A Two-Helix Minibinder on the Tyrosine Loop of a GUN4-Like Protein

The target is a GUN4-like domain-containing protein from the cyanobacterium Crocosphaera watsonii. Proteins of the GUN4 family bind porphyrins and assist chlorophyll synthesis. The binder is a minibinder of 67 residues.

Target sequence: MAIYNSEDDCIKLRELLMLGKLKEADQKTAQIILKLTNREKQGCLYQEHLVDLPCHQLKIINQIWYEASNGYFGFSVQKKLYQDLGGKHYYDPKIWCAFGEKVGWRKNDNWLSYTDLNFNLWAPQGHLPMLGMQFWGLRGWLTLLINRLNSCQI

Starting binder sequence: VFFTEEFEEFLLTRDFTEEFLEKLNAFIEEGEELYEEKKGIYGDEELKEEVSDFVFINFKNYYEDNQ

Here is the predicted structure of the unmutated complex.
């Protein structure tokens, strides 16, 4: 099987962000990660894919989002917000709901649908990337992503 | 929630207080909710494995953090 090279897709991601096409940038980010994990057909990630996400490509994706948003968006921003809420290395439903409220994925005790997210620069810090709830195949995915970001020193 | 061989080995090779066992039960309950949320969307065998992995990795991380 040919090894996926994300360089061209990351160039496209930068272009979408420069044009302010935040929803398309979020969808491109999901596509890149699905390609990195050979999950494009399935459309979602599970535990084994999260714990092995390649550090180099995660750093690149995070830096693209972070720089284009002047520090408002990116996985590293989400990690800091999660940690500030007392996030642990394991799933906690109270912290998960608090994180959702903080980043604007949850409002009035309800999780927003993907189409109801704010794809603009006035969204809360850490609002993007989100990738969609169906992209994440298991409940504790944020915790696993944050654990992977830590091990990647992001 | 079924236990993989790895999960069973983890459980059999360690001592757990009642607090740890209560936490394991809490993760099992969350896993059962995950199964109900996702059934019909994913293949049943795949989903059962992912629910087992959810319980195992979260309980393992809890255990390691609270040594």
């Amino acid at each position: 099987m040919a090894i996926y090279n994300s360089e061209d897709d990351c160039i496209k991601l930068r272009e979408l962000l420069m044009l302010g096409k935040l929803k398309e940038a979020d969808q491109k980010t999901a596509q890149i990660i699905l390609k990195l994990t050979n999950r494009e057909k399935q459309g979602c990630l599970y535990q084994e894919h999260l714990v092995d996400l390649p550090c180099h490509q995660l750093k690149i994706i995070n830096q693209i989002w972070y720089e284009a948003s002047n520090g408002y968006f990116g996985f590293s921003v989400q990690k800091k917000l999660y940690q500030d809420l007392g996030g642990k290395h394991y799933y906690d439903p109270k912290i998960w709901c608090a994180f959702g409220e903080k980043v604007g994925w949850r409002k009035n005790d309800n999780w927003l649908s993907y189409t109801d997210l704010n794809f603009n620069l006035w969204a809360p810090q850490g609002h993007l990337p989100m990738l969609g709830m169906q992209f994440w195949g298991l409940r504790g995915w944020l915790t696993l992503l944050i654990n992977r970001l830590n091990s990647c020193q992001i | 929630v079924f236990f993989t061989e790895e999960f069973e080995e983890f459980l059999l090779t360690r001592d757990f207080t009642e607090e740890f066992l209560e936490k394991l039960n809490a993760f099992i309950e969350e896993g059962e909710e995950l199964y109900e949320e996702k059934k019909g969307i994913y293949g049943d065998e795949e989903l059962k494995e992912e629910v087992s992995d959810f319980v195992f990795i979260n309980f393992k991380n809890y255990y390691e953090d609270n040594q």

Every structure and every effect on binding described here is computed, not measured at the bench.

The site on the target is mostly loop: C44 and Y46, then H89, Y90 and Y91, then G137 to G140, with Q47, E48, L144 and N147 on neighbouring helices. The binder meets it with its helices 2 and 3 and the loop between them. In the starting model, binder residues K23, F27 and Y62 lie against target Y90, while E30, F54 and N58 reach Y91. Binder E30 and E37 form salt bridges with target R139, and L34 covers L138 and R139. Binder Y42 rests on C44, E46 and E50 on Y46, and I57 on Q47. N61 and D65 hydrogen-bond at H89. The starting design serves as the first lead.

Mutant 1. The change is K23L, on binder helix 2, where the lysine lies along target Y90. Scored K23L. Verdict: a predicted loss, so the lead stays as it was. The model of the mutant is too uncertain to show what L23 touches. Leucine gives up the polar end of lysine, which may matter at this spot beside a tyrosine.

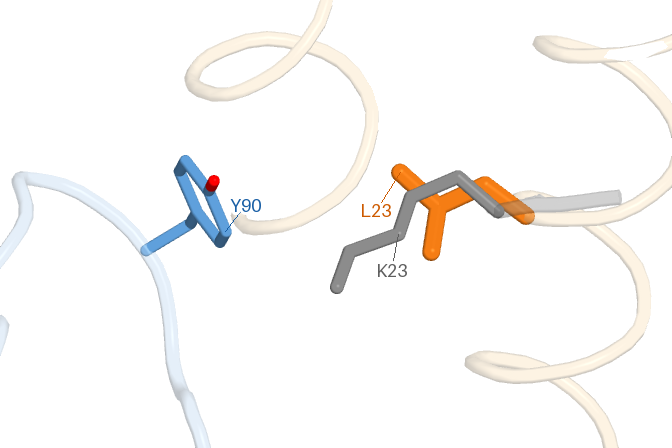
K23L beside target Y90, with the old side chain in gray, the new one in orange and the target's residues in blue. Throughout, dashed lines are the polar contacts of just the one model drawn; the text follows the consensus of the predictions, so the two can differ.

Mutant 2. The change is D65Q, near the end of binder helix 3. The aspartate packs against target H89 and hydrogen-bonds to it. The D65Q variant shows poorer predicted binding, and D65 is kept. No trustworthy contacts can be read for Q65. Glutamine is still polar but carries no negative charge, and that missing charge is a plausible cause.

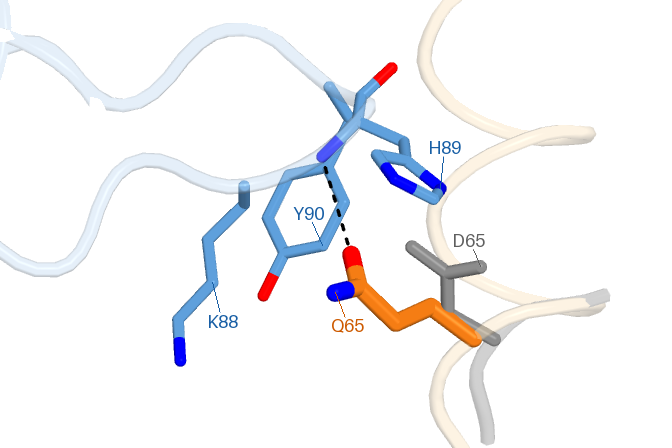
D65Q near target K88, H89 and Y90.

Mutant 3. The change is N58L, in the middle of binder helix 3. The asparagine packs on target Y90 and Y91, and its side chain hydrogen-bonds to the backbone of Y91. Computed for N58L: much weaker binding to the target. The current lead is unchanged. The mutant's interface is not modelled with confidence, but leucine cannot make the hydrogen bond that asparagine makes, which probably contributes to the large drop.

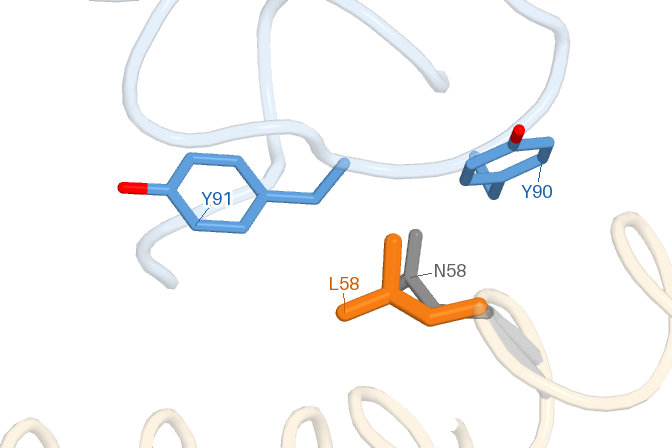
N58L laid onto the earlier design's pose, with target Y90 and Y91.

Mutant 4. The change is E50S, on binder helix 3, where the glutamate packs against target Y46. Under E50S, predicted affinity for the target holds steady, and the lead keeps its glutamate. In the model S50 still packs on Y46 and gains a hydrogen bond to target E48. A small polar side chain seems to serve about as well here as a longer, charged one.

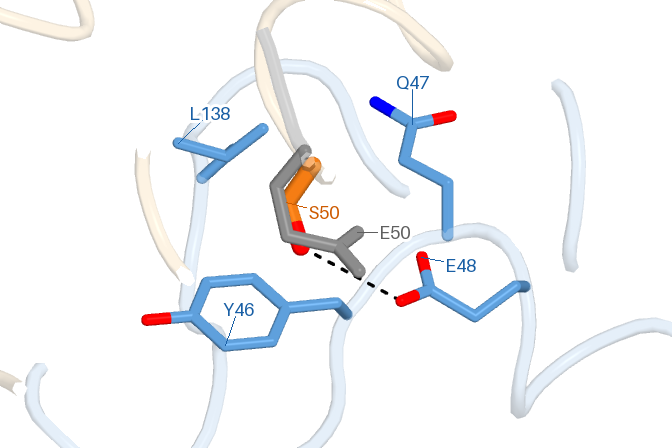
E50S near target Y46, Q47, E48 and L138.

Mutant 5. The change is K23N, a second look at the lysine that lies along target Y90. Scored K23N. Verdict: neutral, by prediction, and the lead does not change. N23 makes no lasting contact with the target, so the touch on Y90 appears dispensable. Set beside K23L, this suggests that position 23 can do without its charge but is better off polar than greasy.

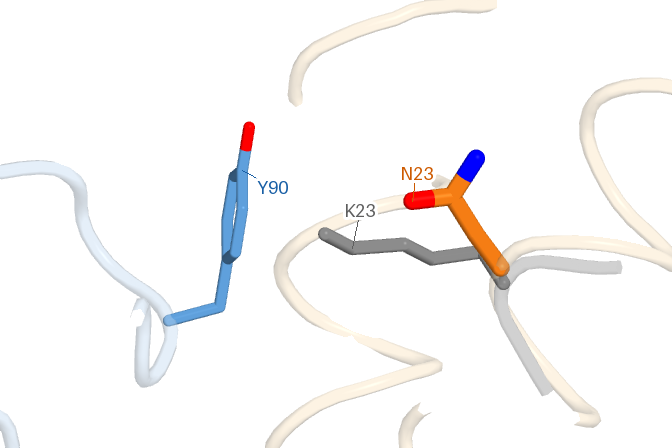
K23N beside target Y90.

Mutant 6. The change is L34K, on binder helix 2, where the leucine covers target L138 and R139. The L34K variant shows far poorer predicted binding, and L34 remains in the lead. The mutant's pose is not reliable enough to give new contacts. The likely problem is a positive charge placed next to R139, which is itself positive.

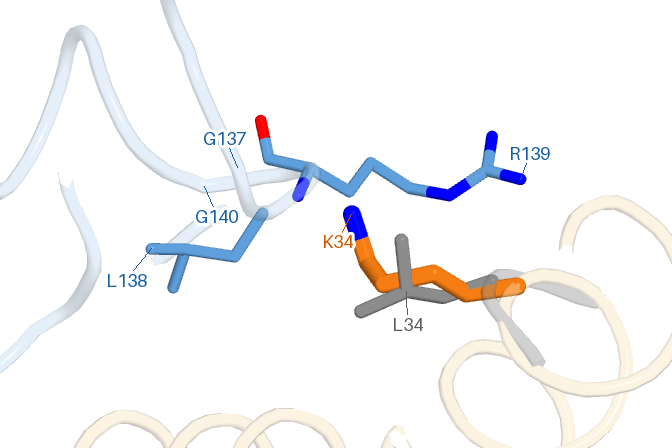
L34K laid onto the earlier design's pose, with target G137, L138, R139 and G140.

Mutant 7. The change is I57K, on binder helix 3, where the isoleucine packs against target Q47. Computed for I57K: much weaker binding to the target. The lead carries on with I57. The model does not settle on a dependable interface for K57. Replacing a nonpolar side chain with a charged one probably costs buried, water-shy surface.

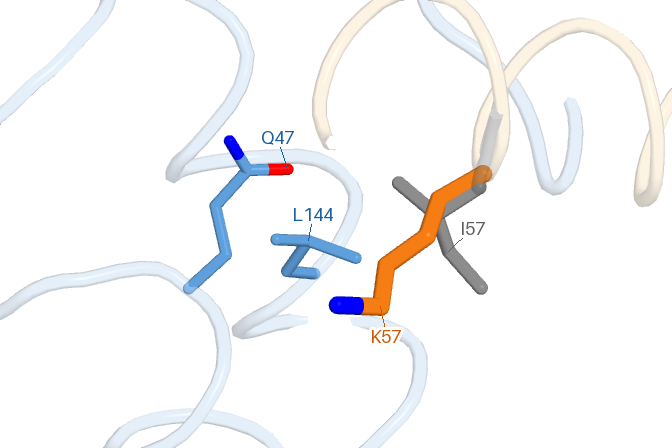
I57K near target Q47 and L144.

Mutant 8. The change is Y62I, on binder helix 3, where the tyrosine stacks up against target Y90. Under Y62I, predicted affinity for the target goes down sharply, and Y62 is retained. What I62 would touch remains unclear. Isoleucine is nonpolar but not aromatic, so the loss of a ring facing the target's own ring is a reasonable suspect.

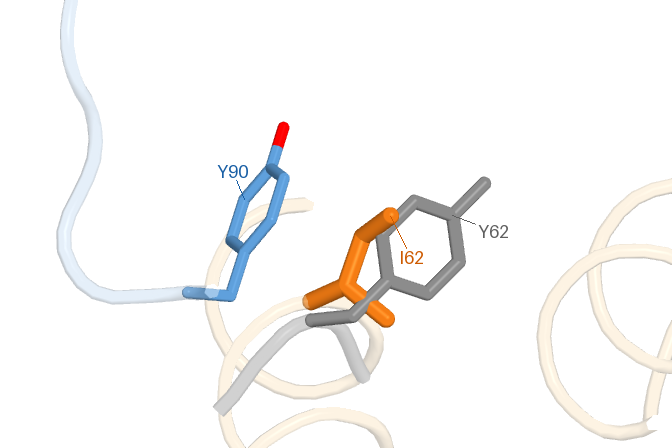
Y62I beside target Y90.

Mutant 9. The change is F27N, on binder helix 2, where the phenylalanine also packs on target Y90. Scored F27N. Verdict: a predicted loss, and the current lead stands. N27 cannot be placed with confidence. Asparagine is smaller and polar, and it probably fails to replace the aromatic surface that phenylalanine offers to Y90.

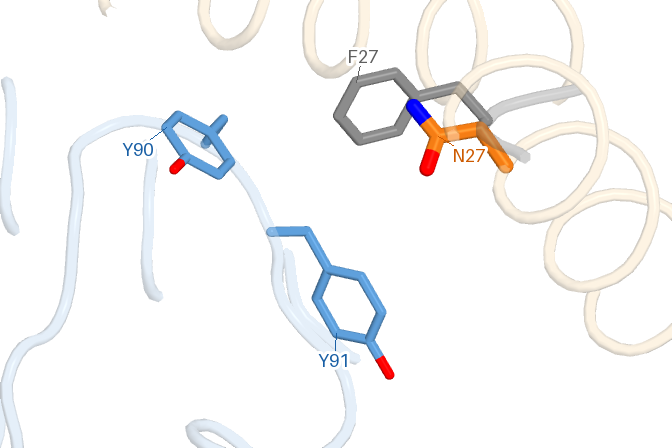
F27N near target Y90 and Y91.

Mutant 10. The change is L34R, at the same leucine over target L138 and R139 that L34K replaces. The L34R variant shows far poorer predicted binding, and the lead still has L34. Once more the model gives no dependable contacts for the new residue. Arginine, like lysine, brings a positive charge up to R139, so the same repulsion may explain both results.

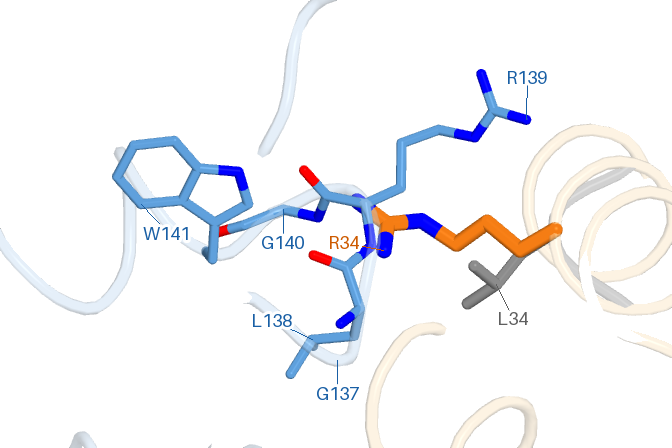
L34R laid onto the earlier design's pose, with target G137, L138, R139, G140 and W141.

Mutant 11. The change is N61S, on binder helix 3. The asparagine packs on target H89, and its side chain hydrogen-bonds to the backbone of that residue. Computed for N61S: essentially unaltered binding to the target, so the lead is not replaced. S61 keeps both the packing and the hydrogen bond and also touches Y90, while binder E30 gains a hydrogen bond to Y91. Serine is smaller but still polar, which is apparently enough here.

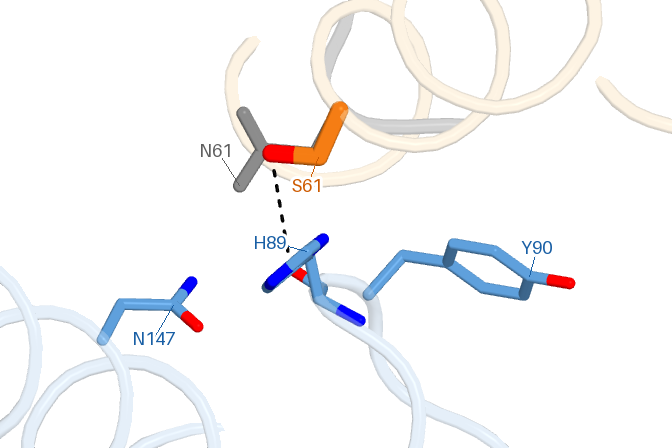
N61S near target H89, Y90 and N147.

Mutant 12. The change is E37W, on binder helix 2, where the glutamate forms a salt bridge with target R139. Under E37W, predicted affinity for the target goes down sharply, and E37 stays. The mutant's contacts cannot be read reliably. Tryptophan is bulky and uncharged, so it cannot replace the salt bridge, and this is the likeliest source of the loss.

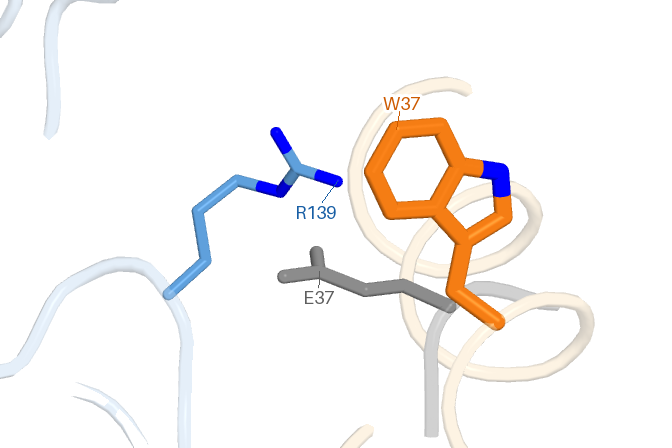
E37W laid onto the earlier design's pose, with target R139.

Mutant 13. The change is L34I, again at the leucine covering target L138 and R139. Scored L34I. Verdict: a predicted gain, and the design carrying I34 becomes the current lead. I34 packs on the same two residues. Nearby, binder E30 adds a hydrogen bond to Y91 and packing on R139. Isoleucine keeps the nonpolar character and size of leucine in a different shape, which may suit this surface slightly better.

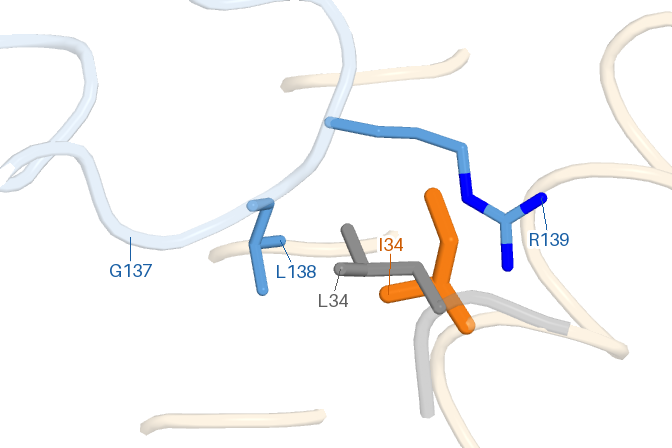
L34I near target G137, L138 and R139.

Mutant 14. The change is Y42A, in the loop between binder helices 2 and 3. In the current lead this tyrosine packs on target Y46 and L138. The Y42A variant shows poorer predicted binding, and Y42 is kept. A42 has no steady contact with the target. Around it, binder E46 trades a hydrogen bond to Y46 for a salt bridge with target R39. E50 loses its backbone hydrogen bond to Q47 and its uneasy closeness to E48, but packs on Q47, and F54 picks up L138. These new contacts do not seem to repay the lost aromatic surface.

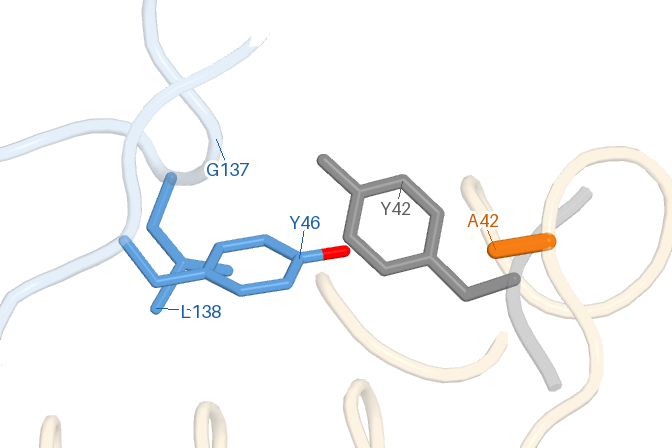
Y42A near target Y46, G137 and L138.

Mutant 15. The change is D53K, on binder helix 3, where the aspartate only grazes target Q47. Computed for D53K: much weaker binding to the target. The lead remains the design with I34. No reliable pose emerges for K53, and so slight an original contact does not explain so large a drop.

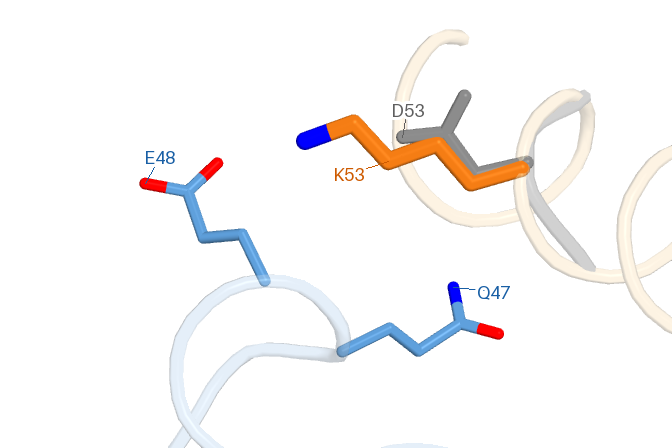
D53K laid onto the earlier design's pose, with target Q47 and E48.

Mutant 16. The change is N58Y, at the asparagine that packs on target Y90 and Y91 and hydrogen-bonds to the backbone of Y91. Under N58Y, predicted affinity for the target goes down sharply, and N58 is kept. The model is unsure where Y58 sits. Tyrosine is polar but much larger than asparagine. Leucine fails here too, so the site seems to want a side chain both compact and able to hydrogen-bond.

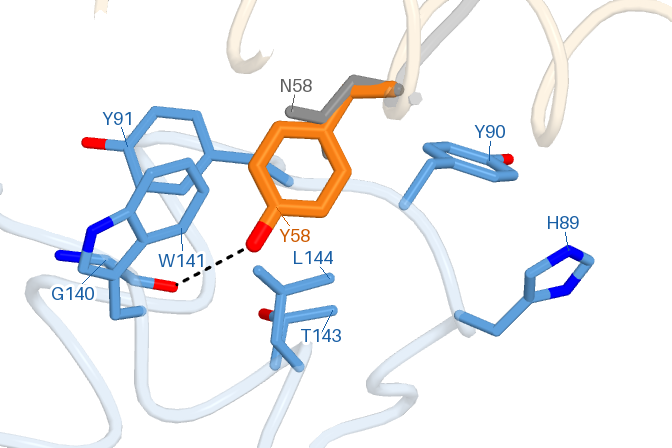
N58Y near target H89, Y90, Y91, G140, W141, T143 and L144.

Mutant 17. The change is K38L, on binder helix 2, where the lysine packs against target L138. Scored K38L. Verdict: a predicted gain, and the design with both I34 and L38 becomes the current lead. L38 packs on the same leucine. The partner is unchanged, so the benefit probably comes from setting a nonpolar side chain, not a charged one, against a nonpolar residue.

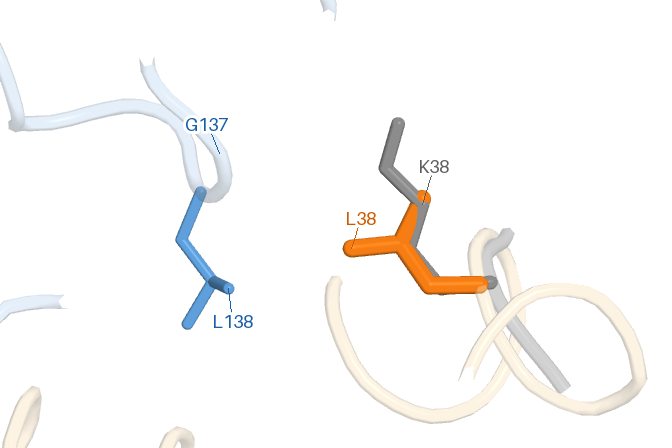
K38L near target G137 and L138.

Mutant 18. The change is E64R, on binder helix 3, where the glutamate has no steady contact with the target. The E64R variant shows far poorer predicted binding, and E64 stays. R64 does no more than brush H89. The contacts do not account for a loss of this size.

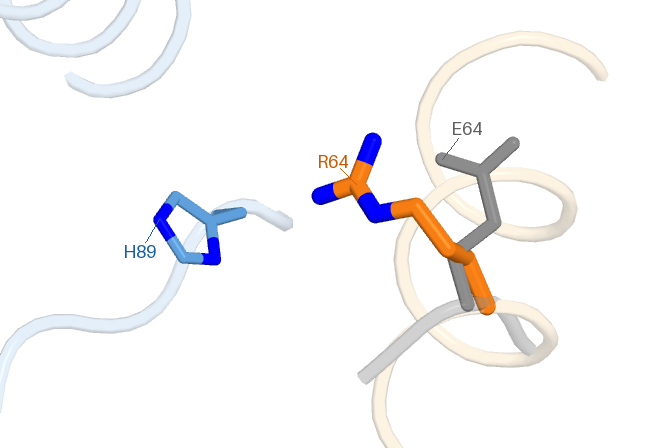
E64R near target H89.

The best design is therefore the starting binder with two changes, L34I and K38L. Its predicted binding is far better than that of the start, and its interface is modelled with confidence.

Final binder sequence: VFFTEEFEEFLLTRDFTEEFLEKLNAFIEEGEEIYEELKGIYGDEELKEEVSDFVFINFKNYYEDNQ

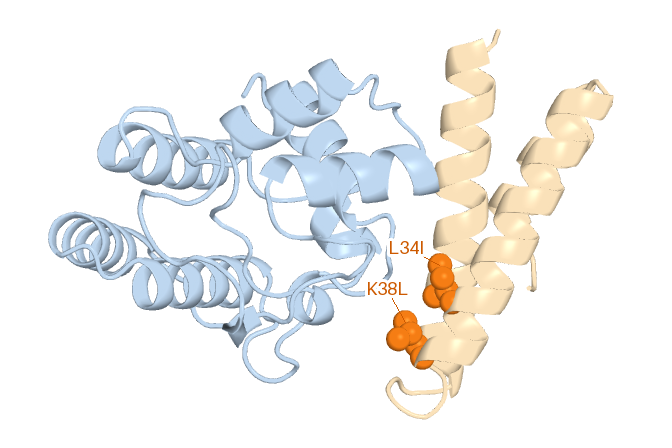
The whole final complex, with the target in pale blue, the binder in pale orange and the changed side chains as orange spheres.

What this target wants from a binder, as far as the predictions go, falls into three patches. Around target Y90 and Y91, they favor aromatic side chains at binder positions 27 and 62 and asparagine at 58. Position 23 accepts lysine or asparagine but not leucine. Close by, at H89, aspartate is preferred to glutamine at 65, while 61 works with asparagine or serine.

Around L138 and R139, the predictions favor nonpolar side chains at 34 and 38, with isoleucine ahead of leucine at 34. Lysine and arginine are to be avoided at 34, next to R139. Glutamate at 37 is worth keeping for its salt bridge. E30 and E33 pair with R139 in the final model as well, though neither is tested by a change.

Around Y46 and Q47, the predictions favor tyrosine at 42 and isoleucine, not lysine, at 57, while 50 tolerates serine. Finally, turning the acidic residues at 53 and 64 into basic ones is predicted to be costly, for reasons the contacts leave open.